User: Which surface does this nanobody cover on its target, the excreted virulence factor EspC (type VII ESX diderm) from Micromonosporaceae?

Target: MTYISTMPFGPFVAEPPVEAMRQPAAASIQRCYRWLEAASPVLPQVAALAPGLVTAVQQYAAQQYAASLHQSVAVLQTVQHLRATVPGLPAL

Starting nanobody: QLQLVESGGGLVQPGGSLRLSCEASGFTPRFYLYGWYRQAPGKQRELVAYIFTVIFIFYADSVKGRFTISRDNAKNTVYLQMNSLRPEDTAIYYCAKFKFENFDGFELYWGKGTPVTVSS

The two are predicted to dock like this:
């Protein structure tokens, strides 16, 4: 049997993570980070959101893009609540 | 081009200290997330600490109070001060950087690793 020098695609290759979720997850993480960076001088207590962002980054690094998106969206929902109740916070 | 170079690993006795350095080059200054990870033989790579550009710092529970992450922006270098070292801290330590591009995504970059052995 002769091996081909390129790796074949087929049913014996483990399925990759859902790539359609990769870019939305990355964009959501970026949005969280940009907001936290801008908000920190105004309200240092926003540091309490950082654990959720760290979780989303860890899930992204593990190629768990759907979970990462869900986690980072949860952070953004908290941001929206803060913006509705604390004046002077940056826009999303 | 984009490089992360770790140094400072070695052999140390339990209770000892080491300071790891990670010099980053070729990265833009915006949206910096640096992390230290470690991987012991036969185990998954695990997060040790993160440092964010806006002075947010996280530690894994197993290292809190013993390890300190810091950075020197002028040298584009991130440090991990490891005190009260234990045999379970034995691992290859990797520096990681999450690079944010405009709106297109972010990428994870790894250094080559620096080995740390804590043993009598």

Advisor: It covers a helical surface from about Gln23 to Ala61 of the target, where hydrophobic and aromatic residues such as Ile29, Tyr33, Val54 and Tyr60 lie beside polar Gln30, Arg34 and Glu37. All structures and outcomes here are computed predictions, with nothing measured in an experiment.

User: The first step is Tyr32Arg in the binder's CDR1, where tyrosine only grazes target Tyr33. What happens?

Advisor: It is predicted to be harmless but no improvement, so the starting design remains the current lead. The variant cannot be placed reliably, leaving arginine's contacts unknown.

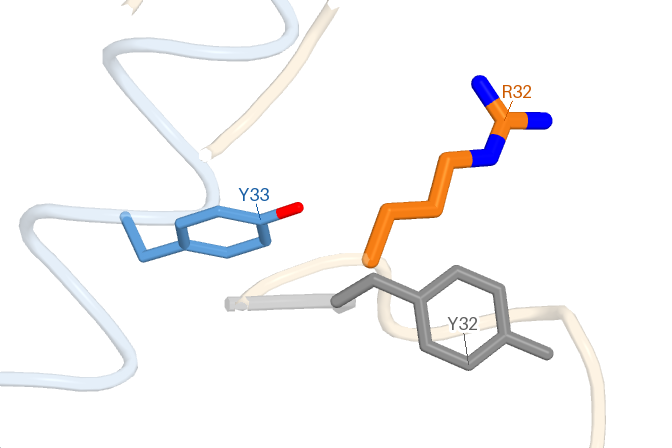
Tyr32Arg is shown near target Tyr33, with the old side chain gray, the new one orange and the target blue. In every panel, a dashed line is a polar contact in that particular model; the text goes by what most predictions agree on, which may be fewer bonds.

User: What about Phe58Tyr in CDR2, where phenylalanine rests on target Val54?

Advisor: The predicted effect is neutral, and phenylalanine stays. Tyrosine also rests on Val54, suggesting that either ring serves. Binder Arg30 no longer sits near the like-charged target Arg34, without evident benefit.

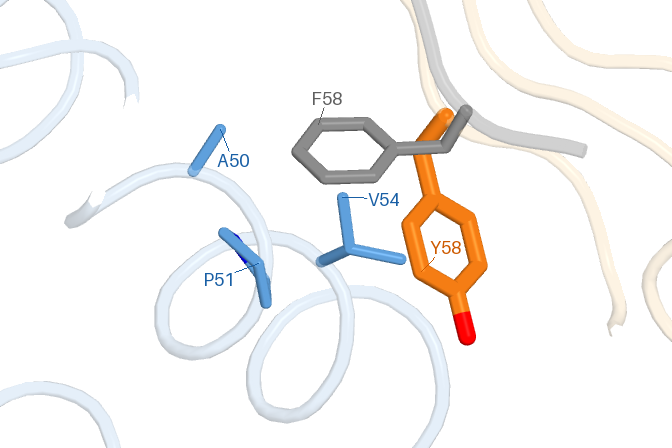
Phe58Tyr is shown with target Ala50, Pro51 and Val54.

User: Asp104 in CDR3 has a backbone hydrogen bond with target Gln23. How does Asp104Asn fare?

Advisor: Removing the charge is predicted to be harmless, and the current lead stands. The modelled placement is too uncertain to show whether the bond survives.

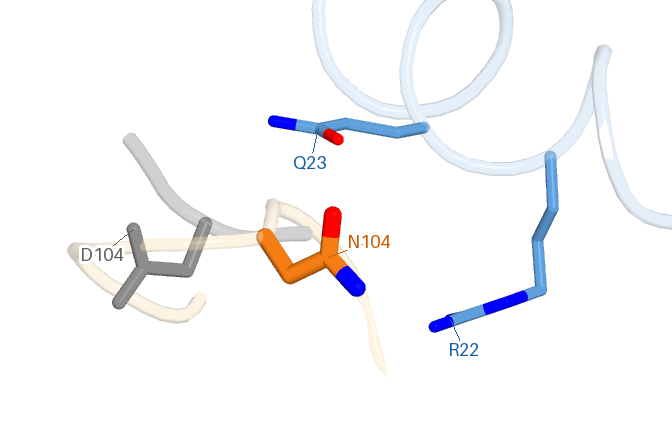
Asp104Asn appears beside target Arg22 and Gln23.

User: Its neighbor Gly105 has a backbone hydrogen bond with target Gln30. What does Gly105Glu do?

Advisor: This substitution is predicted to be helpful and joins the current lead. Glutamate keeps the same bond, so the contacts do not explain the gain. Replacing flexible glycine may steady the loop.

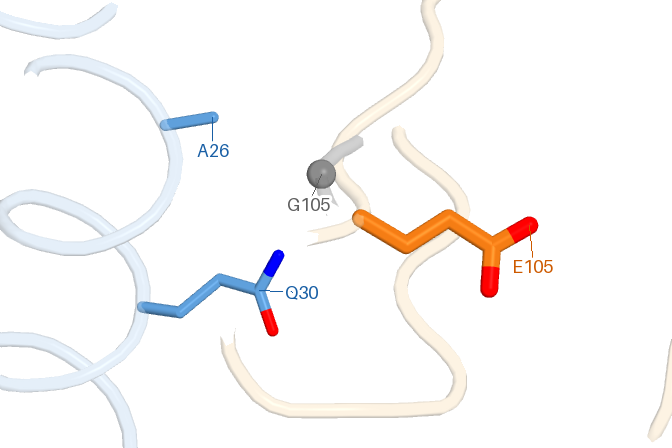
Gly105Glu is drawn with target Ala26 and Gln30.

User: Phe106 in CDR3 lies against target Ala26, Ile29, Gln30, Val57 and Tyr60, with a backbone hydrogen bond to Tyr60. What about Phe106Pro?

Advisor: Proline is predicted to be harmful and is dropped. No dependable pose emerges, but proline lacks both the aromatic ring and a backbone amide hydrogen, and either loss could matter.

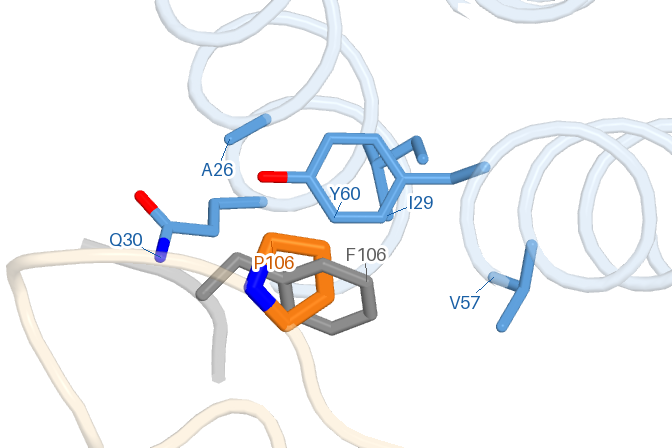
Phe106Pro is shown among target Ala26, Ile29, Gln30, Val57 and Tyr60.

User: And Phe106Trp, replacing the same ring on the same patch?

Advisor: That is also predicted to be harmful, so phenylalanine stays. Tryptophan's contacts are uncertain, though its larger ring may fit the space poorly.

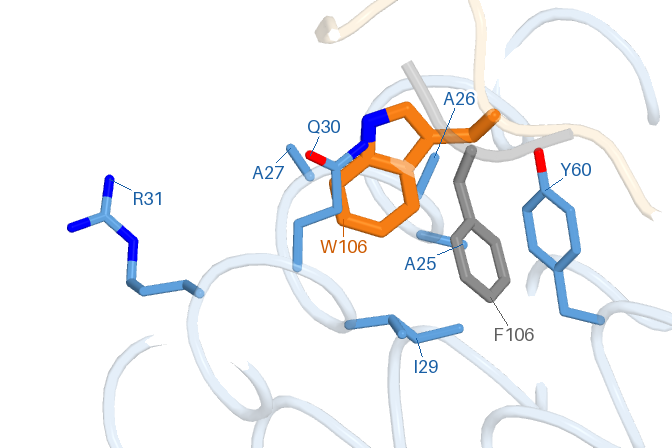
Phe106Trp is laid onto the earlier design's pose, near target Ala26, Ile29, Gln30 and Tyr60.

User: In CDR2, Phe56 touches target Leu36, Ala47 and Ala50. How does Phe56Ile turn out?

Advisor: It is predicted to be helpful and is carried forward with Gly105Glu. Isoleucine keeps Leu36 and Ala47 and trades Ala50 for target Ser40. A compact, branched side chain may settle better among these mostly small residues.

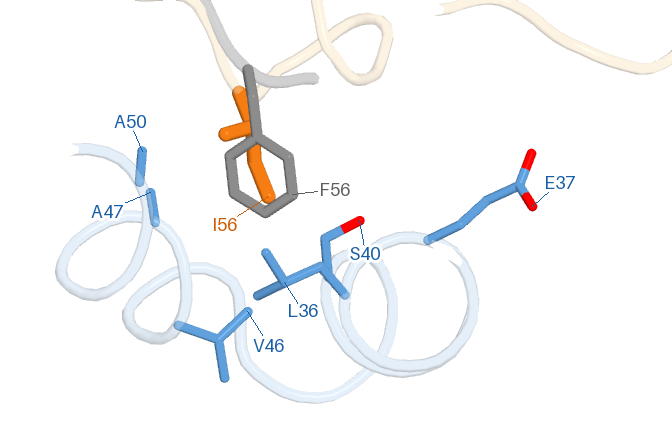
Phe56Ile appears with target Leu36, Ser40, Ala47 and Ala50.

User: Binder Phe58 still rests on target Val54. What follows from Phe58Asn?

Advisor: The prediction is that it is very harmful, and it is discarded. The variant has no reliable placement. Since tyrosine is tolerated here, small, polar asparagine probably lacks the broad face needed to cover the valine.

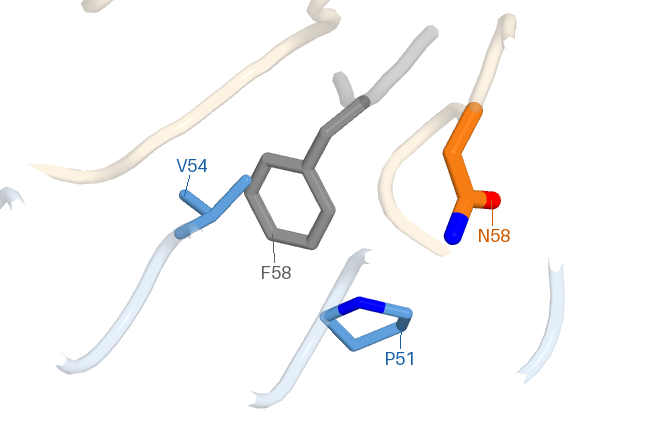
Phe58Asn is drawn beside target Pro51 and Val54.

User: What about Glu105Met, where the binder's glutamate holds the backbone bond to target Gln30?

Advisor: Methionine is predicted to be harmful, so glutamate remains. The bond disappears, and methionine only brushes target Ala26 and Gln30. Simply replacing glycine therefore seems insufficient, and a polar or acidic side chain may better support this loop's position.

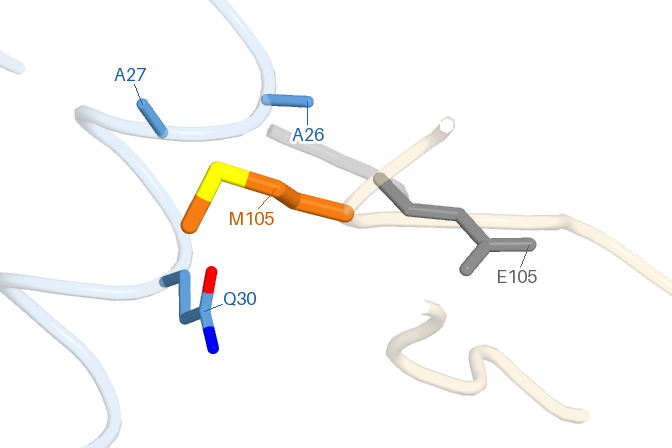
Glu105Met is shown with target Ala26, Ala27 and Gln30.

User: Phe98 in CDR3 contacts target Val57. What is the effect of Phe98Trp?

Advisor: Predicted to be helpful, it enters the current lead alongside Gly105Glu+Phe56Ile. Tryptophan keeps Val57 and also reaches target Tyr60 and Ala61, so its larger ring probably buries more hydrophobic surface.

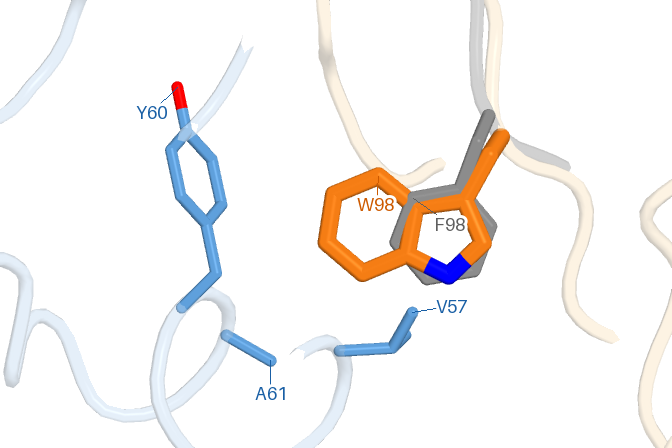
Phe98Trp appears against target Val57, Tyr60 and Ala61.

User: Thr53 in CDR2 now sits against target Glu37. How about Thr53Val?

Advisor: This step is predicted to be severely harmful, and threonine stays. Valine's contacts cannot be assigned with confidence. The two side chains are similar in size, which suggests that the hydroxyl matters, perhaps because it suits a charged neighbor better than a methyl does.

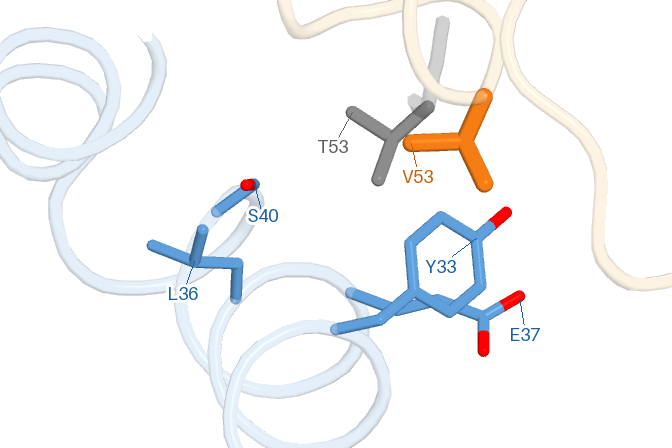
Thr53Val is drawn with target Tyr33, Leu36, Glu37 and Ser40.

User: Binder Trp98 spans target Val57, Tyr60 and Ala61. What happens with Trp98Ala?

Advisor: Alanine is predicted to be very harmful and is not kept. It makes no lasting target contact, and the nanobody shifts. Binder Tyr32 and Leu33 settle against target Tyr33, and binder Leu108 against Ala61. Meanwhile, binder Arg30 loses its salt bridge to target Glu37, Phe31 its contact with target Arg34, and Phe103 its backbone bond to target Gln30. The large ring seems to anchor the whole pose.

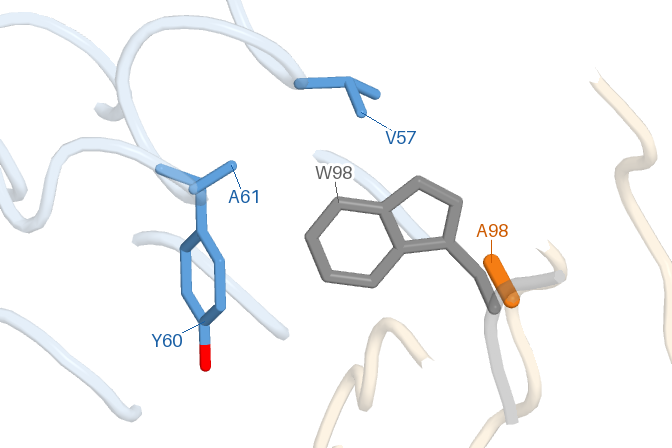
Trp98Ala is shown beside target Val57, Tyr60 and Ala61.

User: Ile55 in CDR2 touches target Ser40 and Pro44. What does Ile55Leu change?

Advisor: It is predicted to be harmless, with no gain, so isoleucine remains. Leucine keeps Ser40 and meets target Pro41 in place of Pro44, apparently an even exchange.

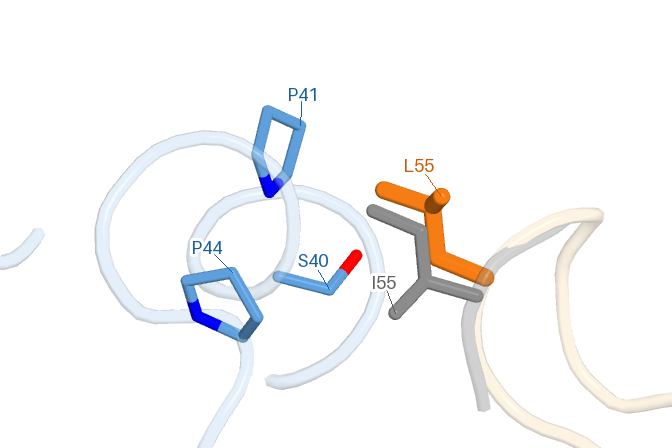
Ile55Leu appears with target Ser40, Pro41 and Pro44.

User: Phe52 in CDR2 nestles against target Tyr33, Leu53 and Val54, with a backbone hydrogen bond to Tyr33. And Phe52Glu?

Advisor: A strongly harmful effect is predicted, and the current lead is unchanged. There is no trustworthy pose, but exchanging a ring for a charge on this hydrophobic patch probably costs packing and leaves the carboxylate short of water.

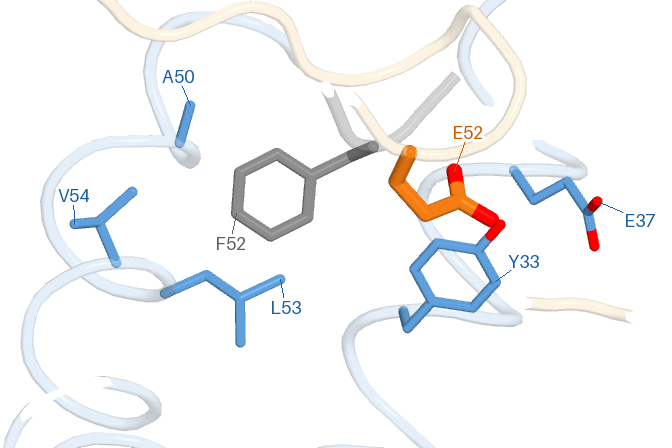
Phe52Glu is laid onto the earlier design's pose, near target Tyr33, Leu53 and Val54.

User: Binder Phe58 now touches both Pro51 and Val54 of the target. How does Phe58Tyr fare in this setting?

Advisor: Again it is predicted to make little difference and is not adopted. Tyrosine keeps both contacts, so the ring seems to do the work while the hydroxyl adds little.

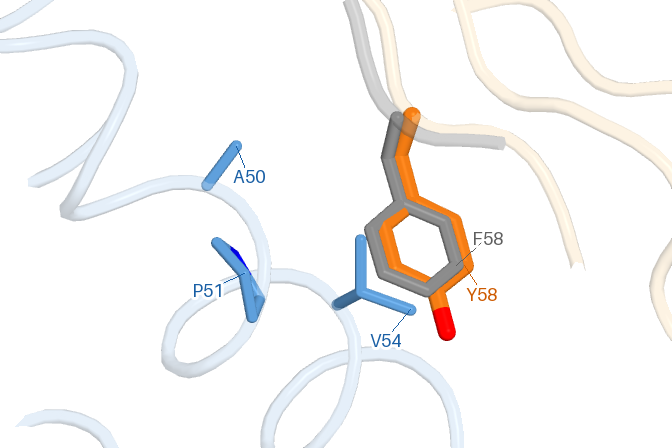
Phe58Tyr is drawn near target Ala50, Pro51 and Val54.

User: Phe100 in CDR3 leans on target Gln30 and Tyr33. What about Phe100Asp?

Advisor: Aspartate is predicted to be highly harmful, so phenylalanine stays. It only skims Gln30 and leaves Tyr33, which binder Leu33 now touches. The binder also loses its Arg30 salt bridge, its Phe103 backbone bond and Trp98's contact with target Ala61. The ring probably supports the surrounding interface as well as its own contacts.

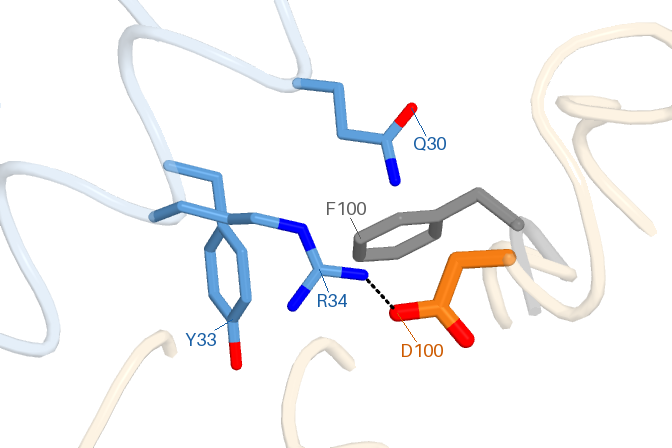
Phe100Asp is shown with target Gln30, Tyr33 and Arg34.

User: Phe103 in CDR3 makes that backbone bond to target Gln30. What does Phe103Glu do?

Advisor: It is predicted to be helpful and becomes part of the current lead. Glutamate loses the bond and makes only glancing contact with target Gln23 and Gln30, so the contacts do not account for the gain. Possibly a charged side chain suits a position left largely to water.

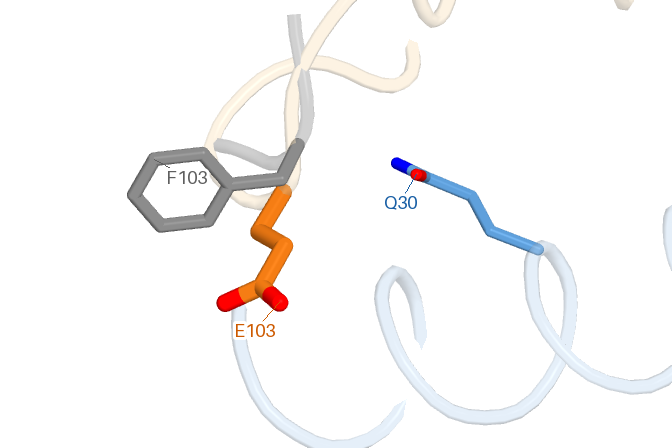
Phe103Glu appears beside target Gln30.

User: Binder Phe106 now lies on target Ala26, Ile29 and Tyr60. How does Phe106Leu do?

Advisor: Leucine is predicted to be harmful and is set aside. It touches the same residues plus target Gln30, and binder Asp104 meets target Gln23, but the binder's Arg30 salt bridge is lost. Taken with proline and tryptophan, this suggests a site matched to phenylalanine's size and flat shape.

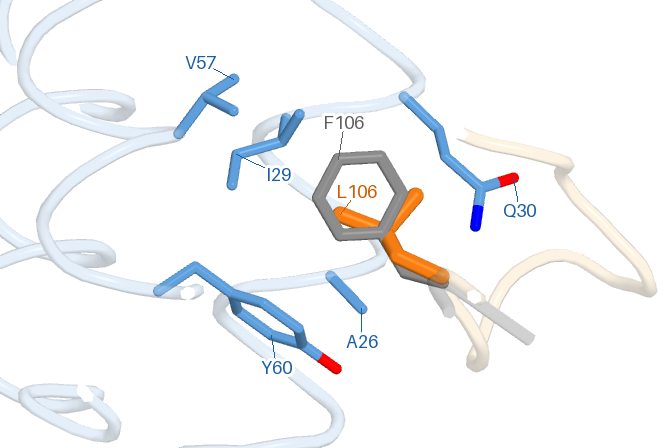
Phe106Leu is drawn among target Ala26, Ile29, Gln30, Val57 and Tyr60.

User: Tyr32 in CDR1 now has a backbone hydrogen bond with target Tyr33. What about Tyr32Ser?

Advisor: The substitution is predicted to be harmless but brings no advantage, so tyrosine stays. Serine keeps the bond. With arginine also neutral earlier, the side chain here seems to matter little.

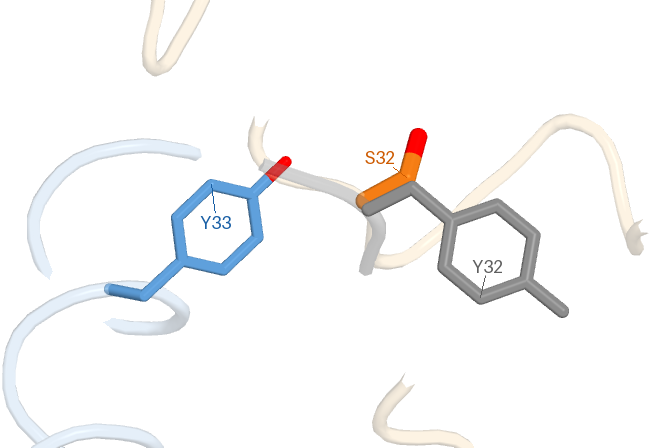
Tyr32Ser is shown next to target Tyr33.

User: Which design comes out best overall?

Advisor: The one carrying Phe56Ile+Phe98Trp+Phe103Glu+Gly105Glu. It is predicted to be far better than the start, with moderate confidence in its modelled interface.

Its sequence: QLQLVESGGGLVQPGGSLRLSCEASGFTPRFYLYGWYRQAPGKQRELVAYIFTVIIIFYADSVKGRFTISRDNAKNTVYLQMNSLRPEDTAIYYCAKWKFENEDEFELYWGKGTPVTVSS

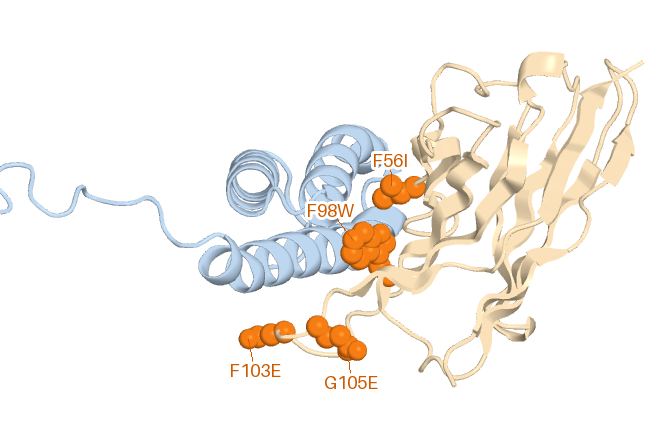
The whole final complex shows the target in pale blue and the binder in pale orange, with side chains that differ from the start as orange spheres.

User: What does this target want from a binder?

Advisor: The predictions favor aromatic side chains spread across its helices. Binder Phe52 and Phe100 both engage target Tyr33, while phenylalanine or tyrosine at 58 covers target Pro51 and Val54. Ring size depends on the site: tryptophan does best at 98, across target Val57, Tyr60 and Ala61, whereas phenylalanine does best at 106, against target Ala26, Ile29 and Tyr60.

Around those rings, the predictions favor isoleucine over phenylalanine at binder position 56, threonine at 53, and glutamate at 103 and 105, although neither glutamate forms a modelled salt bridge. Positions 32 and 55 tolerate the alternatives tried. The predictions argue against replacing the binder's rings at 52, 58, 98 or 100 with small or acidic residues, removing the hydroxyl at 53, placing methionine at 105, or putting proline, leucine or tryptophan at 106.